# Editing an antibody Fv against a RidA family protein

The target is a RidA family protein from Actinomycetota: MVQPAGHYELYTTEQGWVFVSGQTGEDGDRLAPDLSAQTAQAIRNIATILEGAGASLEDVKKTTCFLANIDDFAEFNAAYARGMGTAKPARSTVGVAGLPDGALVEIEAWAFLRQ

The starting Fv, numbered sequentially along each chain, is: VH: QVQLVQSGAEVKKPGSSVKVSCKASGGTIRSFGVSWVRQAPGQGLEWMGWIIAFNGKTNYAQKFQGRVIITADESSNTAYMELNSLKSEDTAVYYCAKVQFLEIEGSPGSYVYVLDIWGQGTMVTVSS VL: DIVLTQTPLSLPVSLGDQASISCRSSQSLVVSDGDDVLHWYLQKPGQSPKLLIYKVSDRASGVPDRFSGSGSGTDFTLKISRVEAEDLGVYFCSQSLLDYESTFGAGTKLELK

Backbone model:
Amino acid sequence: MVQPAGHYELYTTEQGWVFVSGQTGEDGDRLAPDLSAQTAQAIRNIATILEGAGASLEDVKKTTCFLANIDDFAEFNAAYARGMGTAKPARSTVGVAGLPDGALVEIEAWAFLRQ
Amino acid sequence: QVQLVQSGAEVKKPGSSVKVSCKASGGTIRSFGVSWVRQAPGQGLEWMGWIIAFNGKTNYAQKFQGRVIITADESSNTAYMELNSLKSEDTAVYYCAKVQFLEIEGSPGSYVYVLDIWGQGTMVTVSS
Amino acid sequence: DIVLTQTPLSLPVSLGDQASISCRSSQSLVVSDGDDVLHWYLQKPGQSPKLLIYKVSDRASGVPDRFSGSGSGTDFTLKISRVEAEDLGVYFCSQSLLDYESTFGAGTKLELK
Repeated sequence: MVQPAGHYELYTTEQGWVFVSGQTGEDGDRLAPDLSAQTAQAIRNIATILEGAGASLEDVKKTTCFLANIDDFAEFNAAYARGMGTAKPARSTVGVAGLPDGALVEIEAWAFLRQ
Repeated sequence: QVQLVQSGAEVKKPGSSVKVSCKASGGTIRSFGVSWVRQAPGQGLEWMGWIIAFNGKTNYAQKFQGRVIITADESSNTAYMELNSLKSEDTAVYYCAKVQFLEIEGSPGSYVYVLDIWGQGTMVTVSS
Repeated sequence: DIVLTQTPLSLPVSLGDQASISCRSSQSLVVSDGDDVLHWYLQKPGQSPKLLIYKVSDRASGVPDRFSGSGSGTDFTLKISRVEAEDLGVYFCSQSLLDYESTFGAGTKLELK
């Protein structure tokens, strides 16, 4: 299970909302070997964190996706679609100057639990 | 879509070196691995090695260990394969290919990979 | 090192025939809970190789369903249910794992009788 690397929680909750911290493609202390694998791992990390909060990917309403290079959008998009499966939240995707530990992608998620 | 374009054919003398380039477009070289495979005339495919560009990790076939150097240059979006101490049996078409890593269920940190996009090949002829 | 032995090395066919190509590994290719690390590539005359089948049975994008892969452990088969002219060329089986040496079979040439 991924652990916080700094002063933040993996997720917080408020009135049915679950705010998931940005997840890279790290499995323990090692990044997956390419962009597609990192995207898949980031989504699995989000799913694992959501499970701990009693939620699933189907409860996600918004993702924000950070790419180390926006030119990788097409490959990211394909891997994202595979990893999210039937879940199809609103999404923003942006290129950034850099990500922690040389990651190629980072994804944060907001989920909502009915009831 | 990623495309890989290789440098042109080369004629080399025994004992020299060759450096073949593999320029990526439609994606960034840092974001995937690049494998090198050669094919001697009328023969099958022979894997030489790969590089994972974002961390610089390489893996070379034992046959080529000490003779092959695989590198990647992010600024030019290009991977390279250098083969040293050339012999006539090194005459071959040299291919670069994009590595796509695939998850292995139940085996953390282990990946299988495939070569999903190939360059057009570079003929290297070693003759005196 | 893992040796992949393909049979036959040459497979003459008529268009519309069924074709079957075998790949035998010197060691089991099963990793953890049953993923086999065997793939198939097709090299058409004058072209670079192209990925055809991965992880034994999964077709690469754009590969028609007349191609199917099967097998486990050390014995693997590629089948073409109805050979078309565009299927002619050399078929290679391959194995690859991140931290290990990758290998190819010697190839099977699918050609017209």

Every structure and binding outcome here comes from computation, not experiment.

## 1. Heavy-chain T28S + Q100K

By the model's reckoning, the T28S + Q100K mutant binds about as well as the starting design. Heavy-chain T28, in CDR-H1, rests against target N69 and hydrogen bonds to target D72 through both backbone and side chain. Serine, a methyl group smaller, loses the side-chain bond but keeps the rest. In CDR-H3, Q100 only grazes target D34 and R82, and lysine stays near D34 without forming a salt bridge. Neither edit is kept.

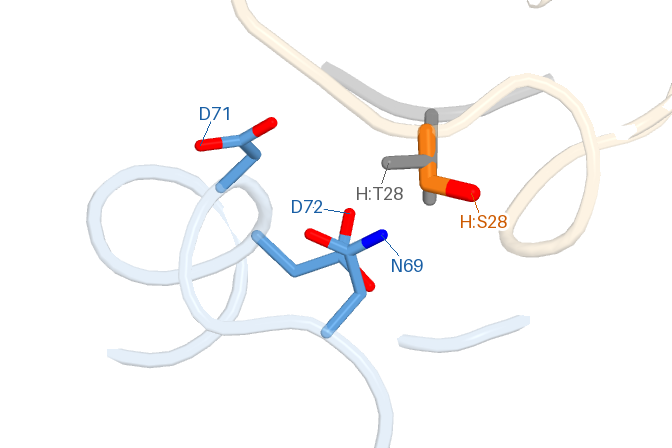
Heavy-chain T28S beside target N69, D71 and D72, with the old side chain gray, the new one orange and target residues blue. Only one of the repeated predictions is pictured each time, with dashes for its possible hydrogen bonds; the text goes by what most predictions agree on, which may be fewer bonds.

## 2. Heavy-chain T28S + S31G

With T28S + S31G installed, the Fv is predicted to be roughly equivalent to the starting design, which stays in place. S28 again loses the side-chain bond to target D72. Glycine at CDR-H1 position 31 gives up serine's bond to D72 and its packing on target L35, but preserves the backbone-to-backbone hydrogen bond with L35. Heavy-chain R30 leaves target L104, while heavy-chain Y111 reaches target A37. The serine side chain at 31 appears dispensable.

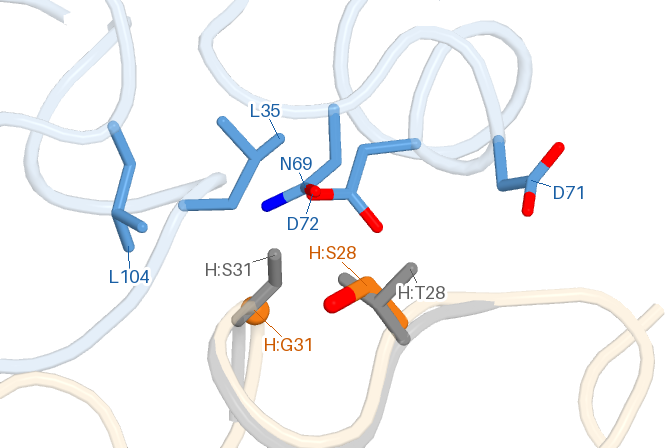
Heavy-chain S31G and T28S with target L35, N69, D71, D72 and L104.

## 3. Heavy-chain S31G + E103D

There is reason to expect that S31G + E103D makes binding stronger, and this mutant becomes the best design so far. G31 again holds target L35 by backbone alone. In CDR-H3, the shorter aspartate keeps the salt bridge to target R44, on a helix, though it no longer packs against it. Heavy-chain T28 gains packing on target D72, and K98 on target E75, while heavy-chain F101 loses its backbone bond to target D34. The smaller side chains may let the loops settle better, but neither edit is tested alone.

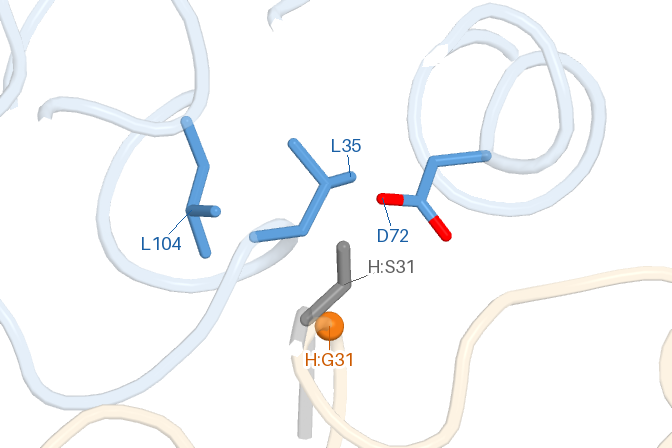
Heavy-chain S31G with target L35, D72 and L104.

## 4. Heavy-chain T28S + light-chain D36T

If T28S + D36T is introduced, predicted binding falls far below the best design so far, and both edits are dropped. The model cannot place this mutant reliably. Light-chain D36, in CDR-L1, has no stable contact to lose, whereas heavy-chain T28 sits snugly against target N69 and D72. Either disturbing that fit or removing a charge from the light-chain loop could be responsible.

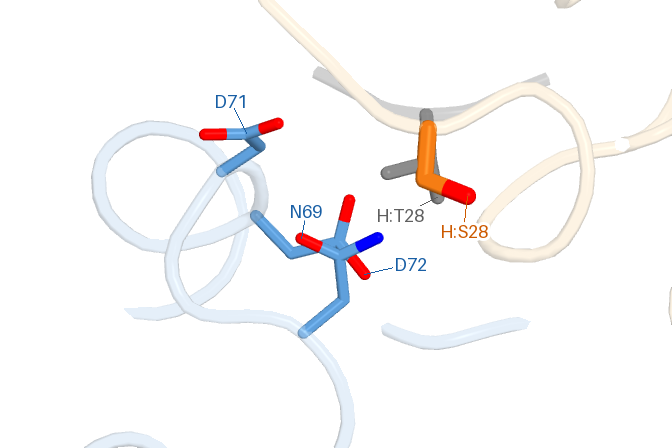
Heavy-chain T28S near target N69, D71 and D72.

## 5. Heavy-chain T28S + Q100K

By the model's reckoning, T28S + Q100K, now on the S31G + E103D background, is a much weaker binder than the best design so far and is discarded. Heavy-chain S28 gains a hydrogen bond to target N69 but loses threonine's packing and side-chain bond with target D72. Heavy-chain Q100 hydrogen bonds to target S36 in this background, and lysine finds no partner. A new salt bridge from light-chain D99 to target R30 comes with heavy-chain K57 approaching that same positive charge. The same pair is neutral in mutant 1, perhaps because it has less to lose there.

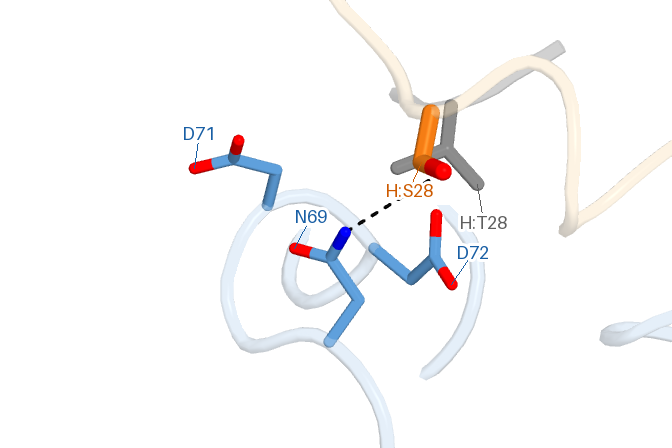
Heavy-chain T28S and target residues N69, D71 and D72.

## 6. Heavy-chain T28S + light-chain V31L

With T28S + V31L installed, the Fv is expected to be far inferior to the best design so far, so neither edit stays. Light-chain position 31, in CDR-L1, stays clear of the target as valine or leucine, although light-chain L98 gains packing on target P33. Heavy-chain S28 loses its side-chain bond and packing with target D72. That points tentatively to the threonine, though the change seems small for so large a drop.

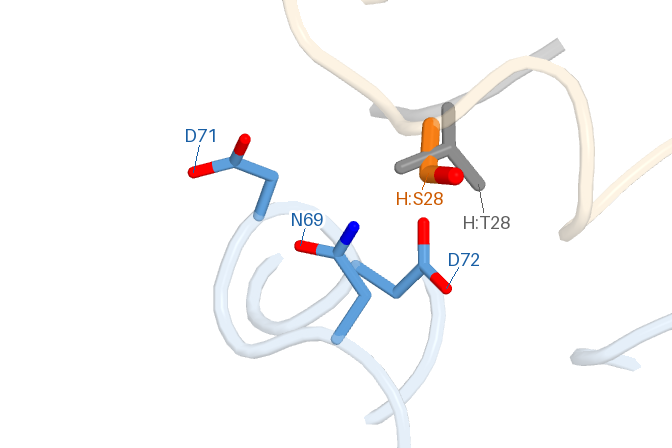
Heavy-chain T28S alongside target N69, D71 and D72.

## 7. Heavy-chain T28S + K57R

There is reason to expect that T28S + K57R makes binding much weaker, and the best design so far stands. No dependable bound structure emerges. K57, in CDR-H2, has no lasting target contact, and arginine preserves its charge. Suspicion again falls on removing heavy-chain T28 from target N69 and D72, without proof.

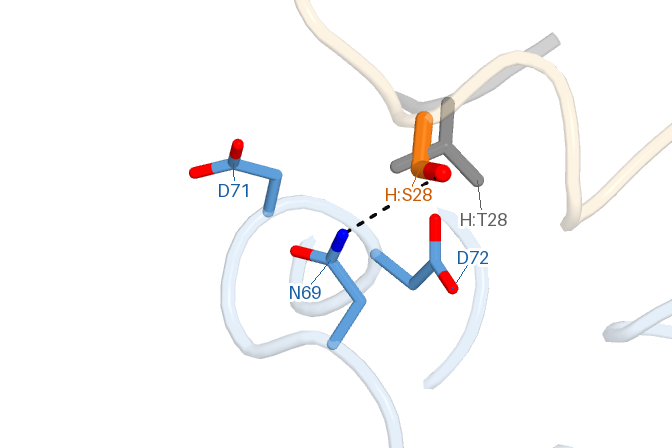
Heavy-chain T28S shown with target N69, D71 and D72.

## 8. Heavy-chain T28Y + Q100R

If T28Y + Q100R is introduced, binding is predicted to weaken sharply, and the pair is rejected. The mutant's placement on the target is uncertain. Tyrosine puts a large ring where threonine fits against target N69 and D72, with its hydroxyl much farther from the backbone. Arginine replaces the glutamine that bonds to target S36. Either could spoil a short-range polar fit.

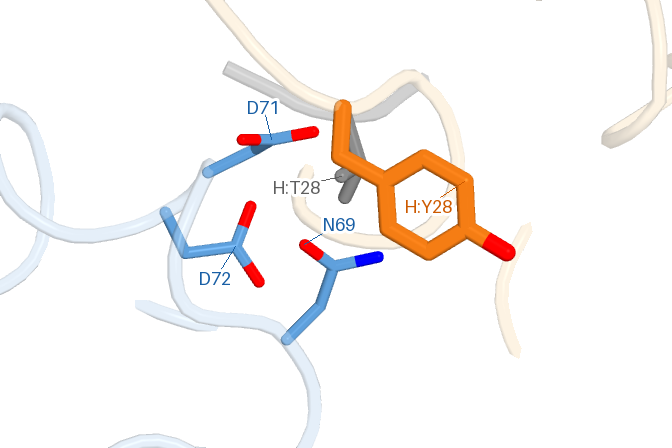
Heavy-chain T28Y with target N69, D71 and D72.

## 9. Heavy-chain G31L + Y111V

By the model's reckoning, the G31L + Y111V mutant binds far more weakly than the best design so far, and it is set aside. It has no well-defined binding position. Leucine may crowd the backbone pairing with target L35, which both serine and glycine allow. In CDR-H3, valine removes the ring that lies against target P33, and aromatic rings generally stack well on proline.

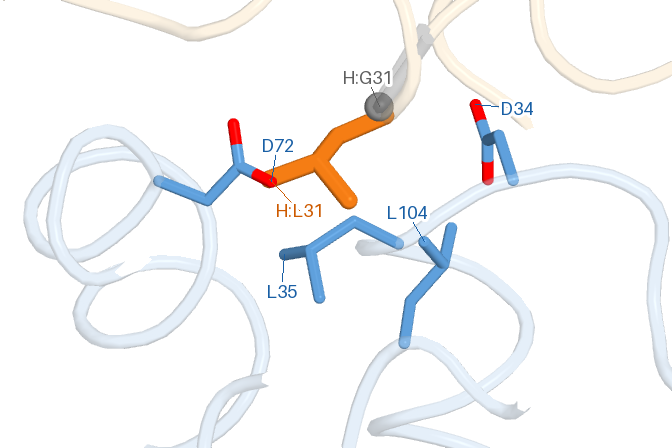
Heavy-chain G31L, laid onto the earlier design's pose, with target D34, L35, D72 and L104.

## 10. Heavy-chain F32L + D103G

With F32L + D103G installed, the Fv is predicted to match the best design so far, which is retained. Heavy-chain position 32, in CDR-H1, just brushes target D34 as either phenylalanine or leucine. Glycine at 103 abolishes the salt bridge to target R44, and heavy-chain K98 stops packing on target E75. The bridge to R44 therefore seems to be worth little, unless leucine compensates in some unseen way.

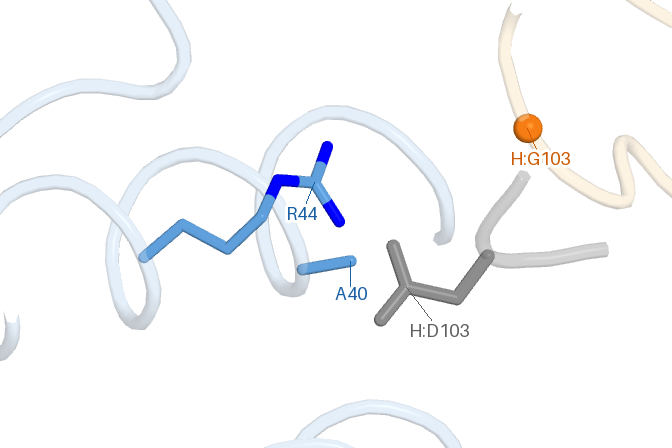
Heavy-chain D103G beside target A40 and R44.

## 11. Heavy-chain F32K + K57R

There is reason to expect that F32K + K57R makes binding much stronger, and this mutant becomes the best design so far. Where phenylalanine hardly engages the target, heavy-chain K32 forms a salt bridge with target E75, on a helix, taking over from heavy-chain K98. Heavy-chain Y111 adds packing on target A32, and light-chain L98 on target P33. Heavy-chain R57 lies close to target R30, a pairing of like charges that should repel. The lysine is thus the more plausible source of the gain, perhaps by reaching E75 at a better angle, but the edits are not separated.

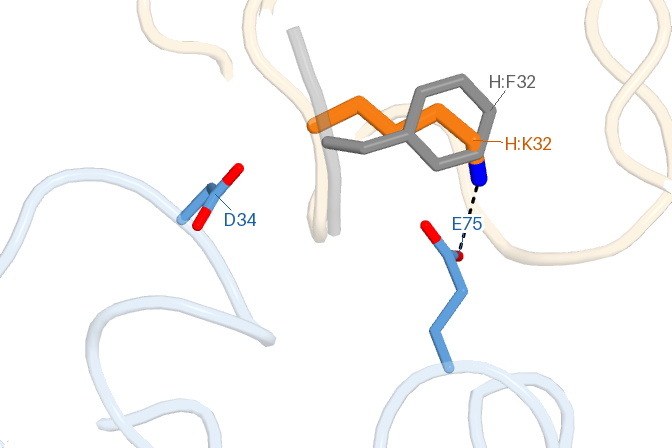
Heavy-chain F32K with target D34 and E75.

## 12. Heavy-chain T28Y + Y111V

If T28Y + Y111V is introduced, predicted binding drops steeply, and the best design so far is unchanged. The model settles on no trustworthy complex. Heavy-chain T28 is no longer there to bond with target D72, and valine is probably too short to cover target A32 and P33 as Y111 does. Each edit also appears in an earlier rejected pair, but their separate costs are unknown.

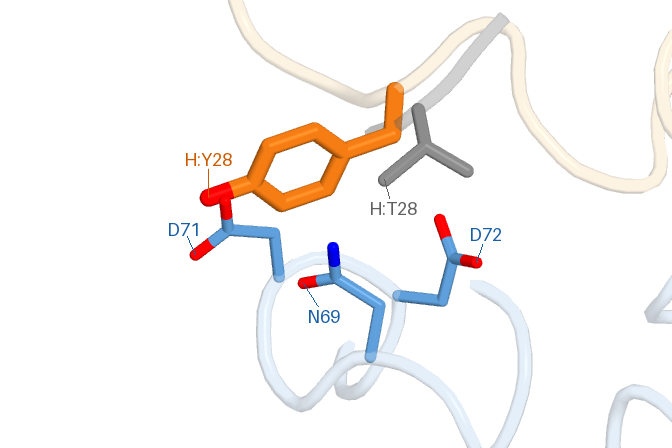
Heavy-chain T28Y, laid onto the earlier design's pose, with target N69, D71 and D72.

## 13. Heavy-chain F54L + Y111G

By the model's reckoning, the F54L + Y111G mutant is far weaker than the best design so far and is not kept. Its bound arrangement cannot be resolved. Heavy-chain F54, in CDR-H2, nestles against target L31, P33 and L104, and Y111 covers target A32 and P33. Leucine offers less flat surface and glycine no side chain at all, so the pair likely strips much of the cover from this hydrophobic patch.

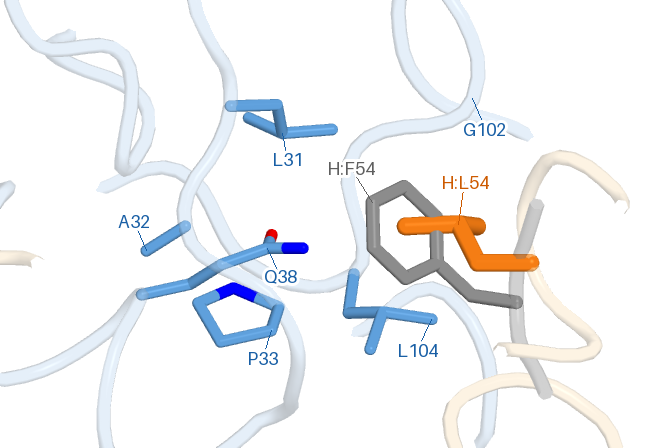
Heavy-chain F54L among target L31, A32, P33, G102 and L104.

## 14. Heavy-chain T28S + S110A

With T28S + S110A installed, the Fv is expected to be inferior to the best design so far, and both edits are dropped. Here heavy-chain S28 keeps its backbone and side-chain bonds to target D72 and loses only the packing against it. Position 110, in CDR-H3, makes no persistent contact before or after. Threonine's methyl group may matter beyond hydrogen bonding, or alanine may subtly alter the loop.

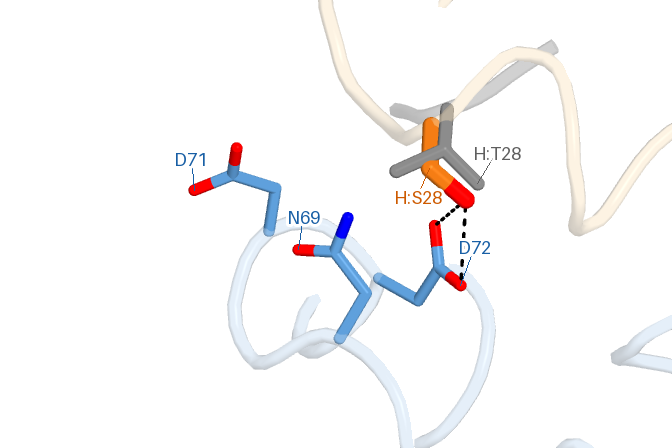
Heavy-chain T28S next to target N69, D71 and D72.

## 15. Heavy-chain G33A + F54W

There is reason to expect that G33A + F54W makes binding neither stronger nor weaker, so the best design so far remains. Heavy-chain position 33, in CDR-H1, only skims target D34 either way. W54 keeps the packing on target L31 and L104, reaches target G102, and trades packing on P33 for a hydrogen bond to its backbone. Heavy-chain F101 adds contact with target A37. The patch seems to accept a larger ring without rewarding it.

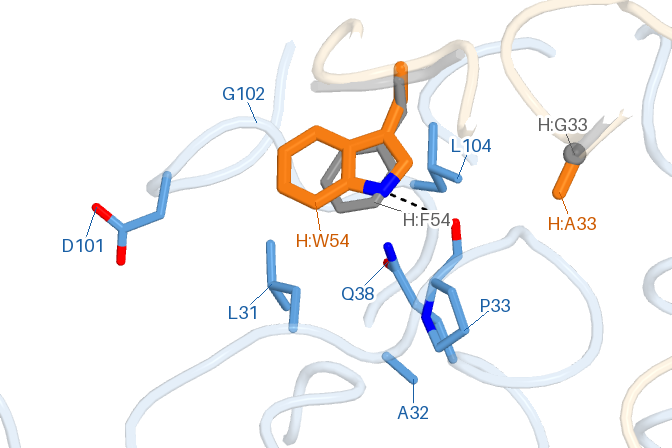
Heavy-chain F54W and G33A with target L31, A32, P33, G102 and L104.

## The final design and what the target favors

Mutant 11 is the best overall. It carries heavy-chain S31G + F32K + K57R + E103D, has a confidently modelled interface, and is predicted to bind far better than the start.

Its sequence is: VH: QVQLVQSGAEVKKPGSSVKVSCKASGGTIRGKGVSWVRQAPGQGLEWMGWIIAFNGRTNYAQKFQGRVIITADESSNTAYMELNSLKSEDTAVYYCAKVQFLDIEGSPGSYVYVLDIWGQGTMVTVSS VL: DIVLTQTPLSLPVSLGDQASISCRSSQSLVVSDGDDVLHWYLQKPGQSPKLLIYKVSDRASGVPDRFSGSGSGTDFTLKISRVEAEDLGVYFCSQSLLDYESTFGAGTKLELK

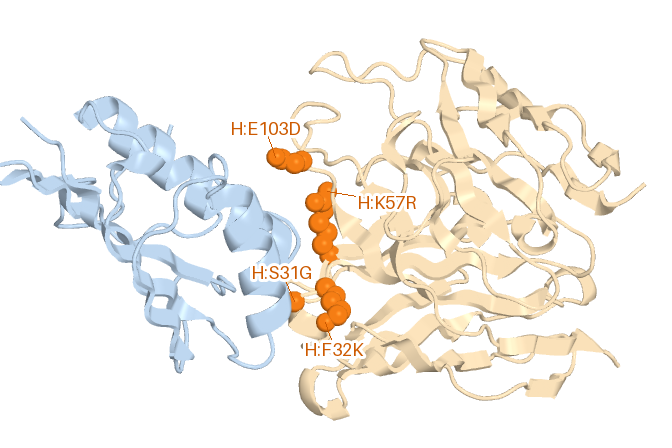
The final complex, with the target pale blue, the binder pale orange and side chains that differ from the start as orange spheres.

The predictions favor hydrophobic cover over the target loop around P33, supplied by heavy-chain I52, F54, F101 and Y111 and light-chain L98. They favor an aromatic ring at heavy-chain 54, either phenylalanine or tryptophan, and tyrosine at 111. Every mutant that shrinks Y111 fares far worse, though always with a second edit.

In heavy-chain CDR-H1, the predictions favor threonine at 28 against target N69 and D72, a small residue at 31 for backbone pairing with target L35, and lysine at 32 facing target E75. The acid at heavy-chain 103, opposite target R44, looks optional, and heavy-chain R57 is tolerated near target R30 with no demonstrated benefit. On the same paired evidence, the changes to avoid are bulk at heavy-chain 28 or 31, a positive charge at heavy-chain 100 once Q100 bonds to target S36, and even the conservative T28S, which accompanies a predicted loss every time it is tried on an improved design.